# Editing a minibinder against a Shewanella TusA family protein

Our starting design is an 87-residue helical minibinder aimed at a sulfurtransferase TusA family protein from Shewanella. Every structure and outcome here comes from a prediction model, not a measurement, and real binding may differ.

Target sequence: MQIFDLKTTRCPEAMIYVRRALSSAISDNFKGDLQLRTIEQSMKRDLPYYLAQLEHSDVKLISAITSPLEESVKERWLEDAEAIEDDLLNIDEQIIFNIKFS

Starting design: NLSVEENLRLLQRGGRRARRERGLPPADISEFELRFLVSAVREYIEQKRRGEATEASLMSAIAIVSVFGGVTESEAREVVEELVRAN

The two are predicted to dock like this:
């Protein structure tokens, strides 16, 4: 299983990175499971819509699960300078998408 | 001269070592994330070689290195600029 963690990235960049990464994976004939993580709530609609529009039988959305965003993860992002405190204000959840490439 | 991929793997390893020395959990990056990062930096380098690079394309590469490399934007800029000079 592979991981693609957008961390605090917001749209439009978040979906730009996702479309780019998924297109590359398809082009490279990647097989297996991909776990995509985001705090961007609009992706609950946008990612499933994008995958449906692809009409690619070998790429399927398996699940979209809202999960608590652990404080230790937030602390790591701040220490790594991937986020500032304002990016995480009132952010307590992330969405985990599981995508299968067959 | 190290390739783009080799330099970005070294960046990741350096971050893990520094975190271990401070008693912090390791920062994990998947091979999928590394390939995305390498792809983004290679694309910028090619744009630069073709005379097609813009401020926006530079800032995009910097943001991707920052997010997926686990470094500040200032550090990411230094990495991108060094890789451009080396390639």

The binder's helix 2 lays F32 and F36 on a largely hydrophobic patch around the target's F4 and A21. From helix 3, I64 meets target Y17 and F68 meets target F4. Binder S30, F32 and E33 hydrogen-bond along the target's first strand, while binder R19 forms a salt bridge with target D80.

All edits are to the binder, and each design is made from, and compared with, the best design so far.

## The target's first strand and neighboring helix

Problem: Could A27S with E33Q weaken the interaction with the target?

Solution: Yes, it likely weakens it a great deal. On helix 2, Q33 keeps the hydrogen bond to the target's D5 backbone and the packing on F4, but loses I3. Loop residue 27 gives up a faint contact with target D80. Either edit could be responsible.

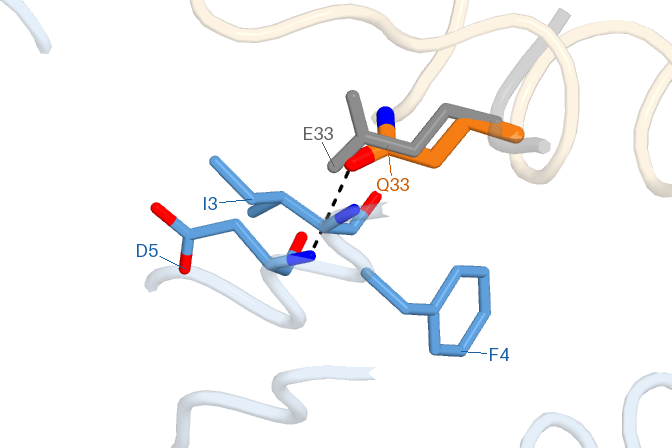
E33Q beside target I3, F4 and D5, with the old side chain gray, the new one orange and target residues blue. In every panel, a dashed line is a polar contact in that particular model; the description keeps to bonds found in a majority of the models.

Problem: Suppose we introduce A63R and I64S. What happens to binding?

Solution: Predicted binding falls sharply, and the model cannot place the binder reliably. On helix 3, I64 rests against target Y17 and A63 grazes it. Small, polar serine may leave that ring uncovered, while arginine brings positive charge near target R20.

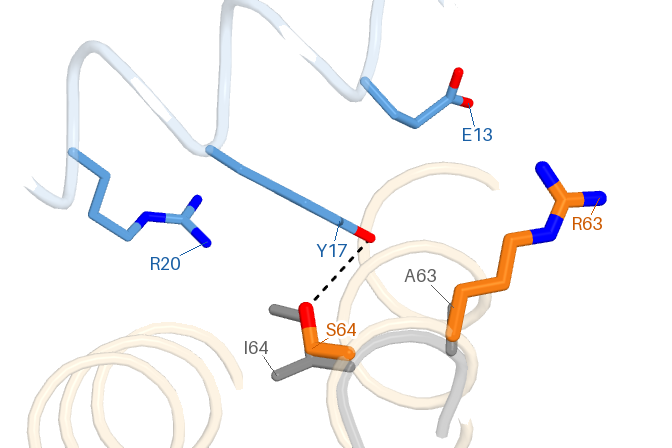
I64S and A63R with target E13, Y17 and R20.

Problem: Should I worry that E33H might wreck binding?

Solution: Yes, binding is predicted to worsen greatly, with no dependable docking left. This lone edit shows that position 33 is sensitive. Glutamate lies along target I3 and F4 and hydrogen-bonds to the D5 backbone, a fit that a histidine ring probably cannot copy.

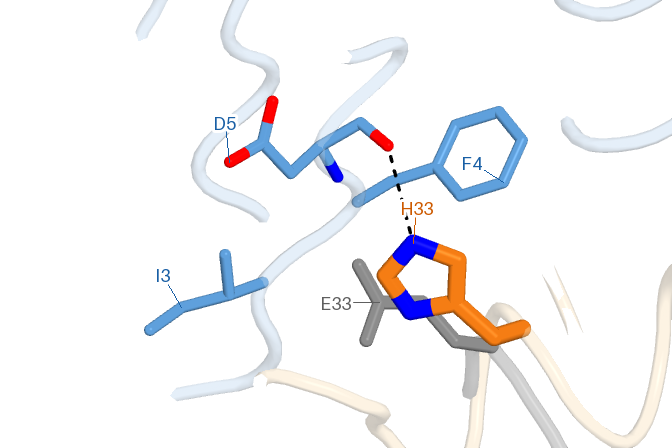
E33H with target I3, F4 and D5.

Problem: Is the S30Y and A63M variant a stronger or weaker binder than the best design so far?

Solution: Much weaker in the prediction, and its placement is uncertain. The small loop residue S30 sits against target I3 and hydrogen-bonds to its backbone, where tyrosine may not fit. Methionine also adds bulk near target Y17, so the cause is ambiguous.

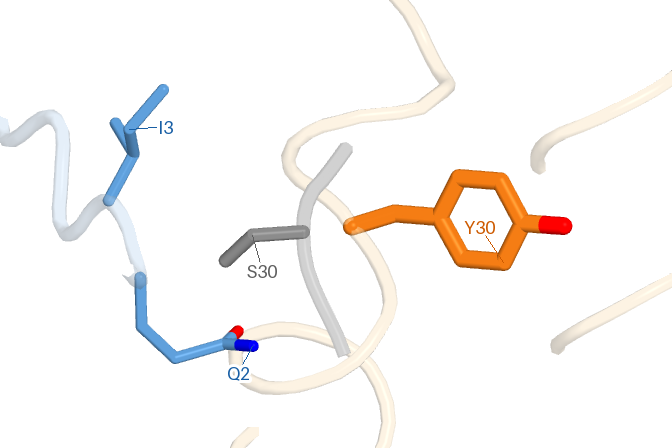
S30Y with target Q2 and I3, the variant laid onto the earlier design's pose.

Problem: What would you expect from F36Q together with V71F?

Solution: Expect far weaker binding, with no convincing bound arrangement. F36 nestles among target F4, Y17, R20 and A21, and polar glutamine probably replaces that ring poorly. Loop residue V71 only brushes target A81, though enlarging it could also hurt.

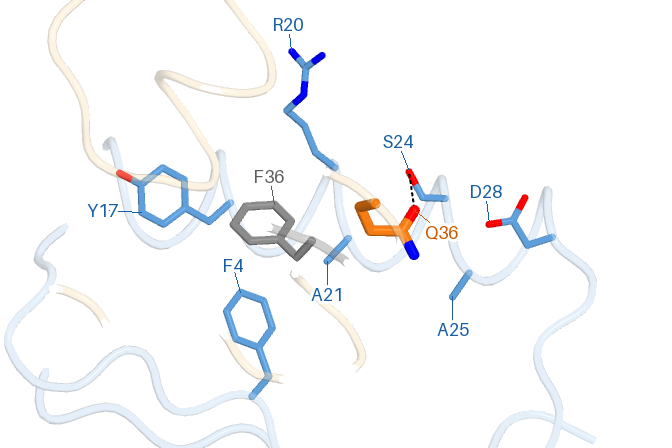
F36Q with target F4, Y17, R20, A21 and S24.

Problem: Does the R19V and F32L variant bind more tightly than the best design so far?

Solution: No, predicted binding is much weaker, and the docking becomes unreliable. Valine cannot make R19's salt bridge from helix 1 to target D80. Leucine probably underfills the pocket that F32 occupies among target F4, A21, A25, F30 and L34.

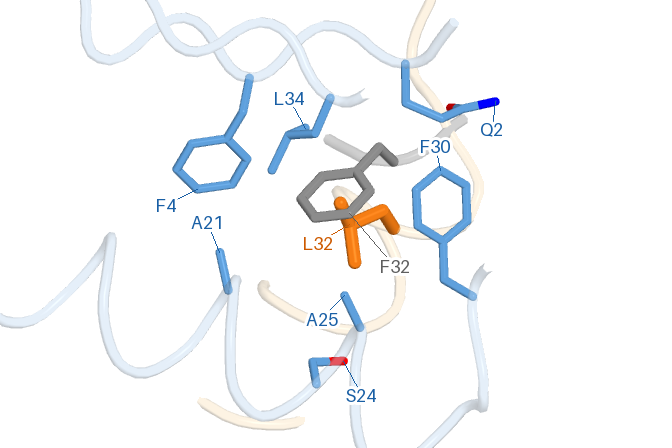
F32L with target F4, A21, A25, F30 and L34.

Problem: Could E33F with G70A weaken the interaction?

Solution: Yes, very likely by a wide margin, and no trustworthy complex emerges. Phenylalanine's side chain cannot hydrogen-bond to the target's D5 backbone. Loop residue G70 only skims target D80 and E82, so position 33 is the likelier cause, though this design cannot separate them.

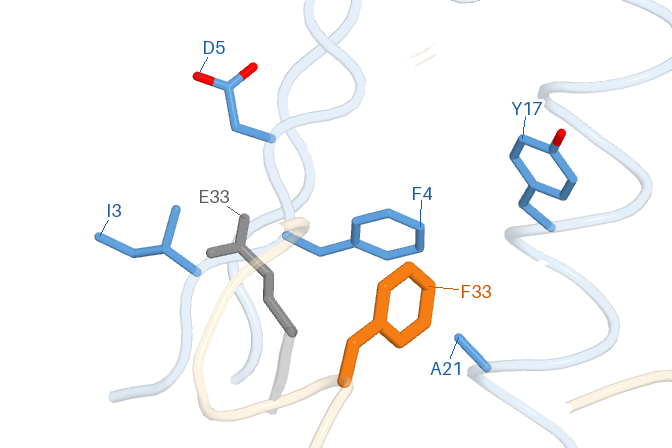
E33F with target I3, F4, D5, Y17 and A21.

Problem: What happens to binding if we introduce E33Q and G69I?

Solution: It is predicted to drop steeply, leaving the binder's position unresolved. Glutamine removes the charge beside the target's strand. G69, at the end of helix 3, has no lasting target contact, but a branched isoleucine could strain the turn there.

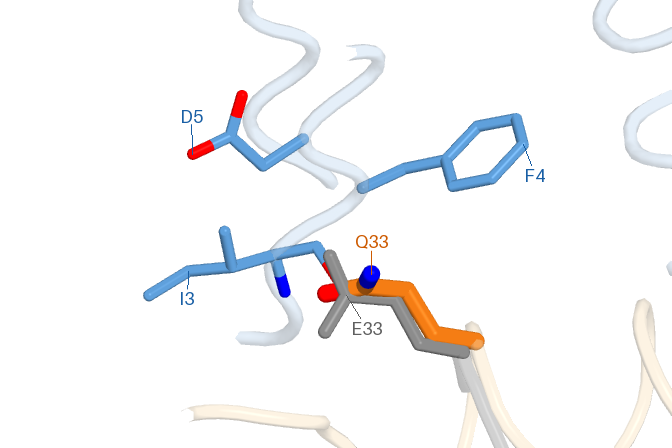
E33Q with target I3, F4 and D5.

## Helix 1, helix 3 and the nearby loops

Problem: I'm worried L8V might wreck binding. Should I be?

Solution: No, it should enhance binding greatly, and this becomes the best design so far. Neither leucine nor valine at this helix 1 position has a steady hold on the target. Elsewhere, binder R22 now hydrogen-bonds to the target's D80 backbone, L24 leans on D80, and F68 reaches target Y17. Perhaps the smaller side chain lets the helices settle differently, but the contacts don't show how.

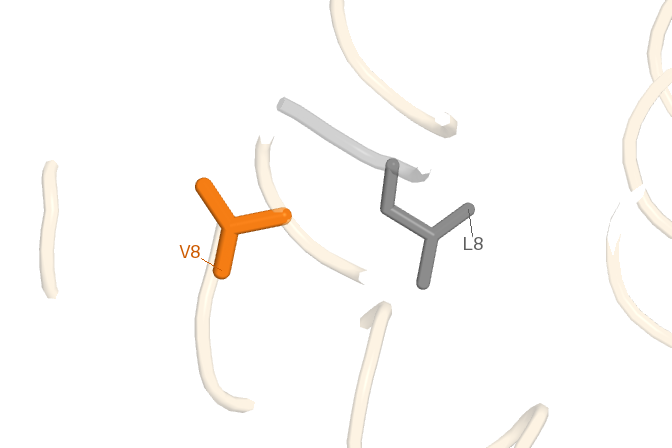
L8V, with the old binder laid onto the new pose and no target residue close enough to draw.

Problem: Is the A63L and F68W variant stronger or weaker than the best design so far?

Solution: Weaker, the model predicts. W68 keeps phenylalanine's contacts with target F4, L6 and Y17 and adds packing and a backbone hydrogen bond at D5. L63 still only grazes Y17. However, binder L24 leaves target D80, and E31 loses its backbone hydrogen bond to target Q2. The added bulk may shift the binder, offsetting the local gains.

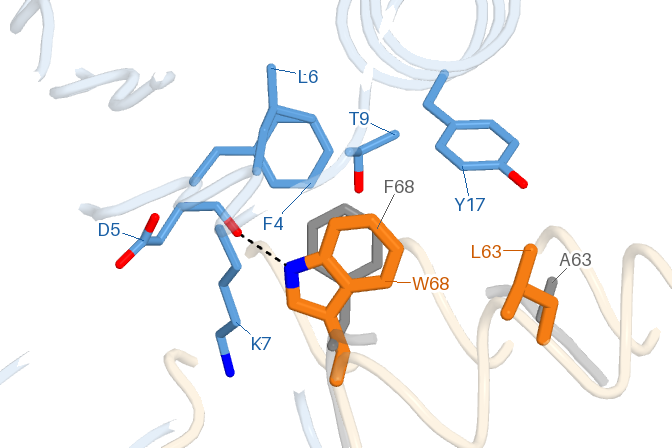
F68W and A63L with target F4, D5, L6 and Y17.

Problem: What would you expect from G15V together with G70A?

Solution: Expect stronger binding, probably; both edits join L8V in the best design so far. A70 now packs against target D80, while L24 leaves it, and binder R22 gains a hydrogen bond to the target's E79 backbone. V15 makes no steady target contact, though replacing glycine may steady helix 1. The credit belongs to the pair.

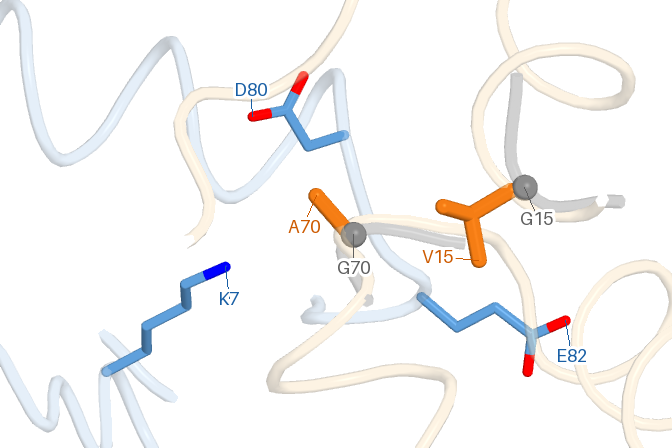
G70A and G15V with target K7, D80 and E82.

Problem: Does the S30H and S66N variant bind more tightly than the best design so far?

Solution: No, modelled binding is far weaker. H30 still touches target I3 but loses serine's hydrogen bond to its backbone, again suggesting that a ring suits this spot poorly. On helix 3, N66 stays only loosely near target A81 and E82. Binder R22 also loses its hydrogen bonds to target E79 and D80.

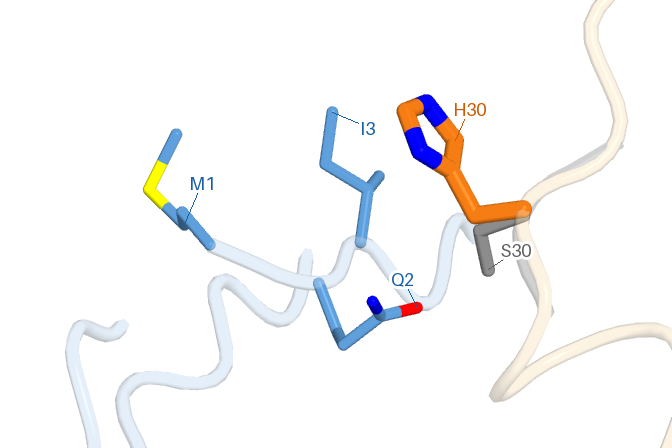
S30H with target M1, Q2 and I3.

Problem: Could V67Q with E73R weaken the interaction?

Solution: Yes, it likely does. V67 packs against target K7 and bonds to it through the binder's backbone, whereas Q67 merely skims that loop. Compact, nonpolar valine may seat helix 3 better. Position 73, on helix 4, has no steady target contact either way, and binder R22 again lets go of target E79 and D80.

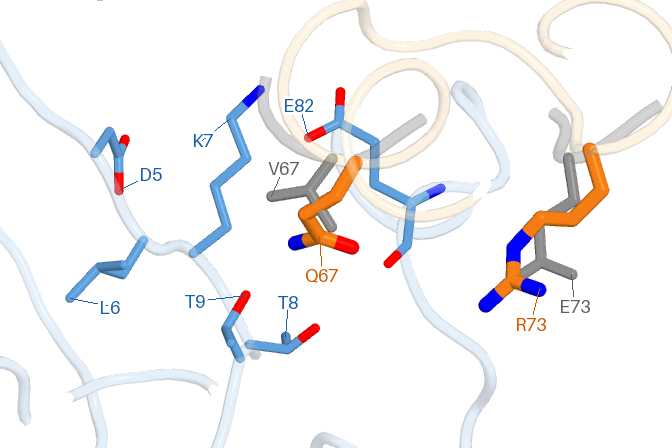
V67Q and E73R with target D5, L6, K7, T9 and E82.

## The hydrophobic patch, R20 and the strand edge

Problem: Suppose we introduce F32L and E43W. What happens to binding?

Solution: Predicted binding decreases. L32 keeps target Q2, F4 and L34 but no longer reaches A21, A25 or F30, suggesting that the pocket favors the larger ring. Further along helix 2, W43 gives up glutamate's salt bridge with target R20 and finds nothing in return.

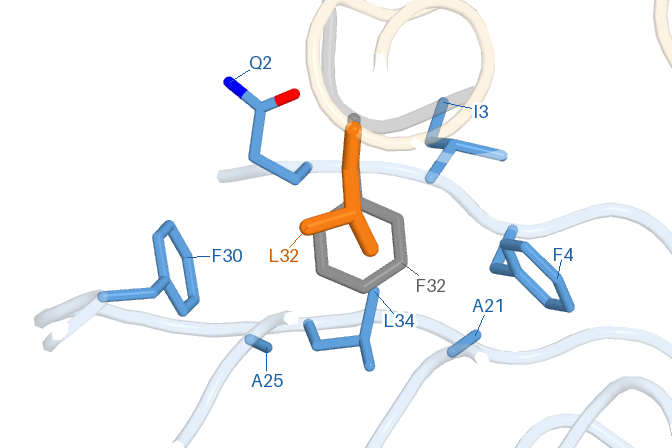
F32L with target Q2, F4, A21, A25, F30 and L34.

Problem: Should I worry that E43M with F68L might wreck binding?

Solution: Somewhat, since binding is predicted to worsen. L68 keeps target F4 but loses D5, L6 and Y17, and M43 trades the salt bridge with target R20 for packing. Binder R19's salt bridge and R22's hydrogen bonds go too. New hydrogen bonds from binder R19, S39 and S60 apparently fail to compensate.

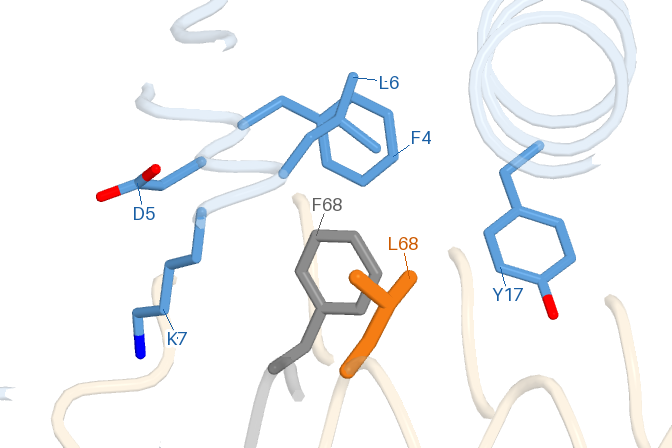
F68L with target F4, D5, L6, K7 and Y17.

Problem: Is the S60E variant stronger or weaker than the best design so far?

Solution: Neither; it is predicted to be about on par and is not kept. On helix 3, glutamate turns a glancing contact with target R20 into a salt bridge. Binder E43 already pairs with that arginine, so another acid may add little.

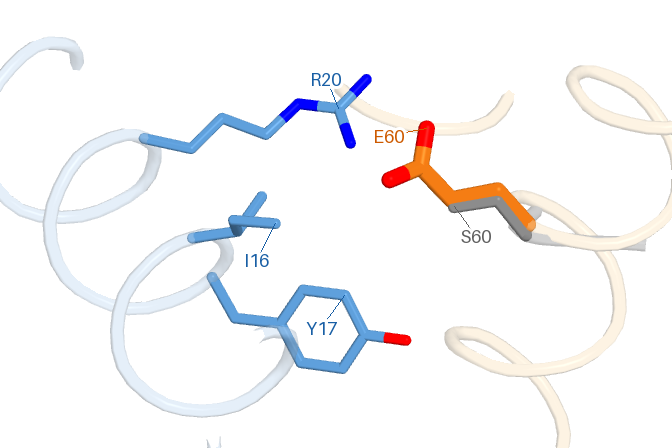
S60E with target I16, Y17 and R20.

Problem: What would you expect from A40D?

Solution: Expect roughly unchanged binding, so the best design so far stands. On helix 2, D40 forms a salt bridge with target R20 as E43 loses its own, which looks like an exchange of partners. Binder S60 gains a hydrogen bond to R20, while R22 releases target E79 and A70 releases target D80.

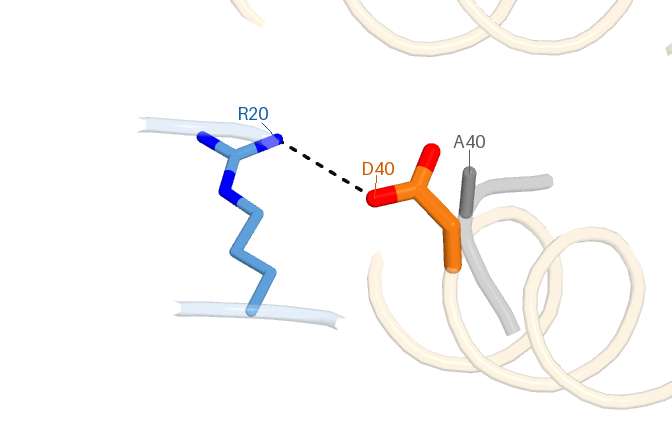
A40D with target R20.

Problem: Does the E33Q and E73F variant bind more tightly than the best design so far?

Solution: No, computed binding is much weaker. Q33 again holds target F4 and the D5 backbone but loses I3, and binder A70 slips off target D80. F73 makes no steady target contact. E33Q is never tried alone, but its repeated showing suggests that glutamate's charge or exact fit matters.

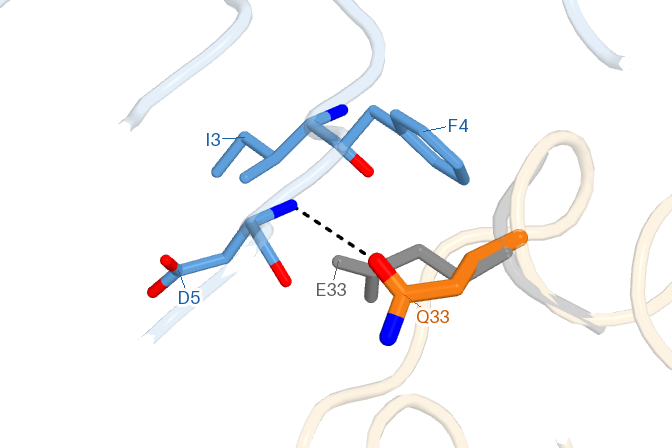
E33Q with target I3, F4 and D5.

## What this target wants from a binder

The best design overall carries L8V, G15V and G70A. It is predicted to bind far better than the start, with a confidently modelled interface.

Final design: NLSVEENVRLLQRGVRRARRERGLPPADISEFELRFLVSAVREYIEQKRRGEATEASLMSAIAIVSVFGAVTESEAREVVEELVRAN

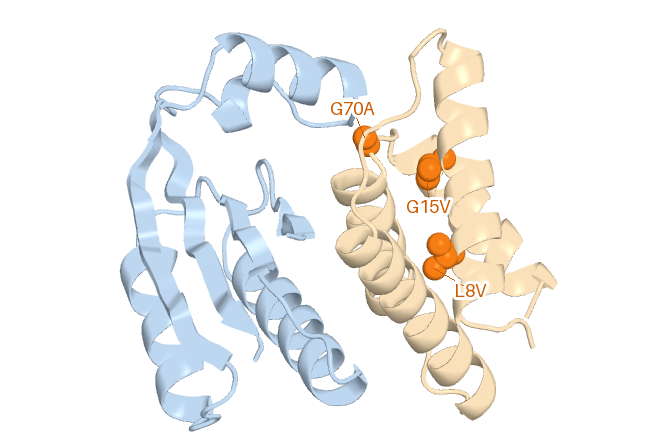
The final complex, with the target pale blue, the binder pale orange and side chains that differ from the start as orange spheres.

The predictions favor a hydrophobic center: phenylalanine at binder positions 32, 36 and 68 around target F4, with I64 on target Y17 and V67 on target K7. Designs that shrink these residues, make them polar or enlarge F68 all fare worse, although each carries a second edit.

Along the target's first strand, they favor a small hydrogen-bonding serine at binder position 30 and glutamate at 33. Avoid rings at either position, and be wary even of glutamine at 33.

At the rim, the favored design sets binder R19 and R22 against the target's E79 and D80 region, and E43 against target R20. Extra acids near R20 bring no predicted benefit.

Finally, the predictions favor modest changes outside the center: valine at binder position 8, and valine at 15 paired with alanine at 70. The largest predicted gain comes from L8V, which has no steady target contact, so the binder's own packing deserves attention too.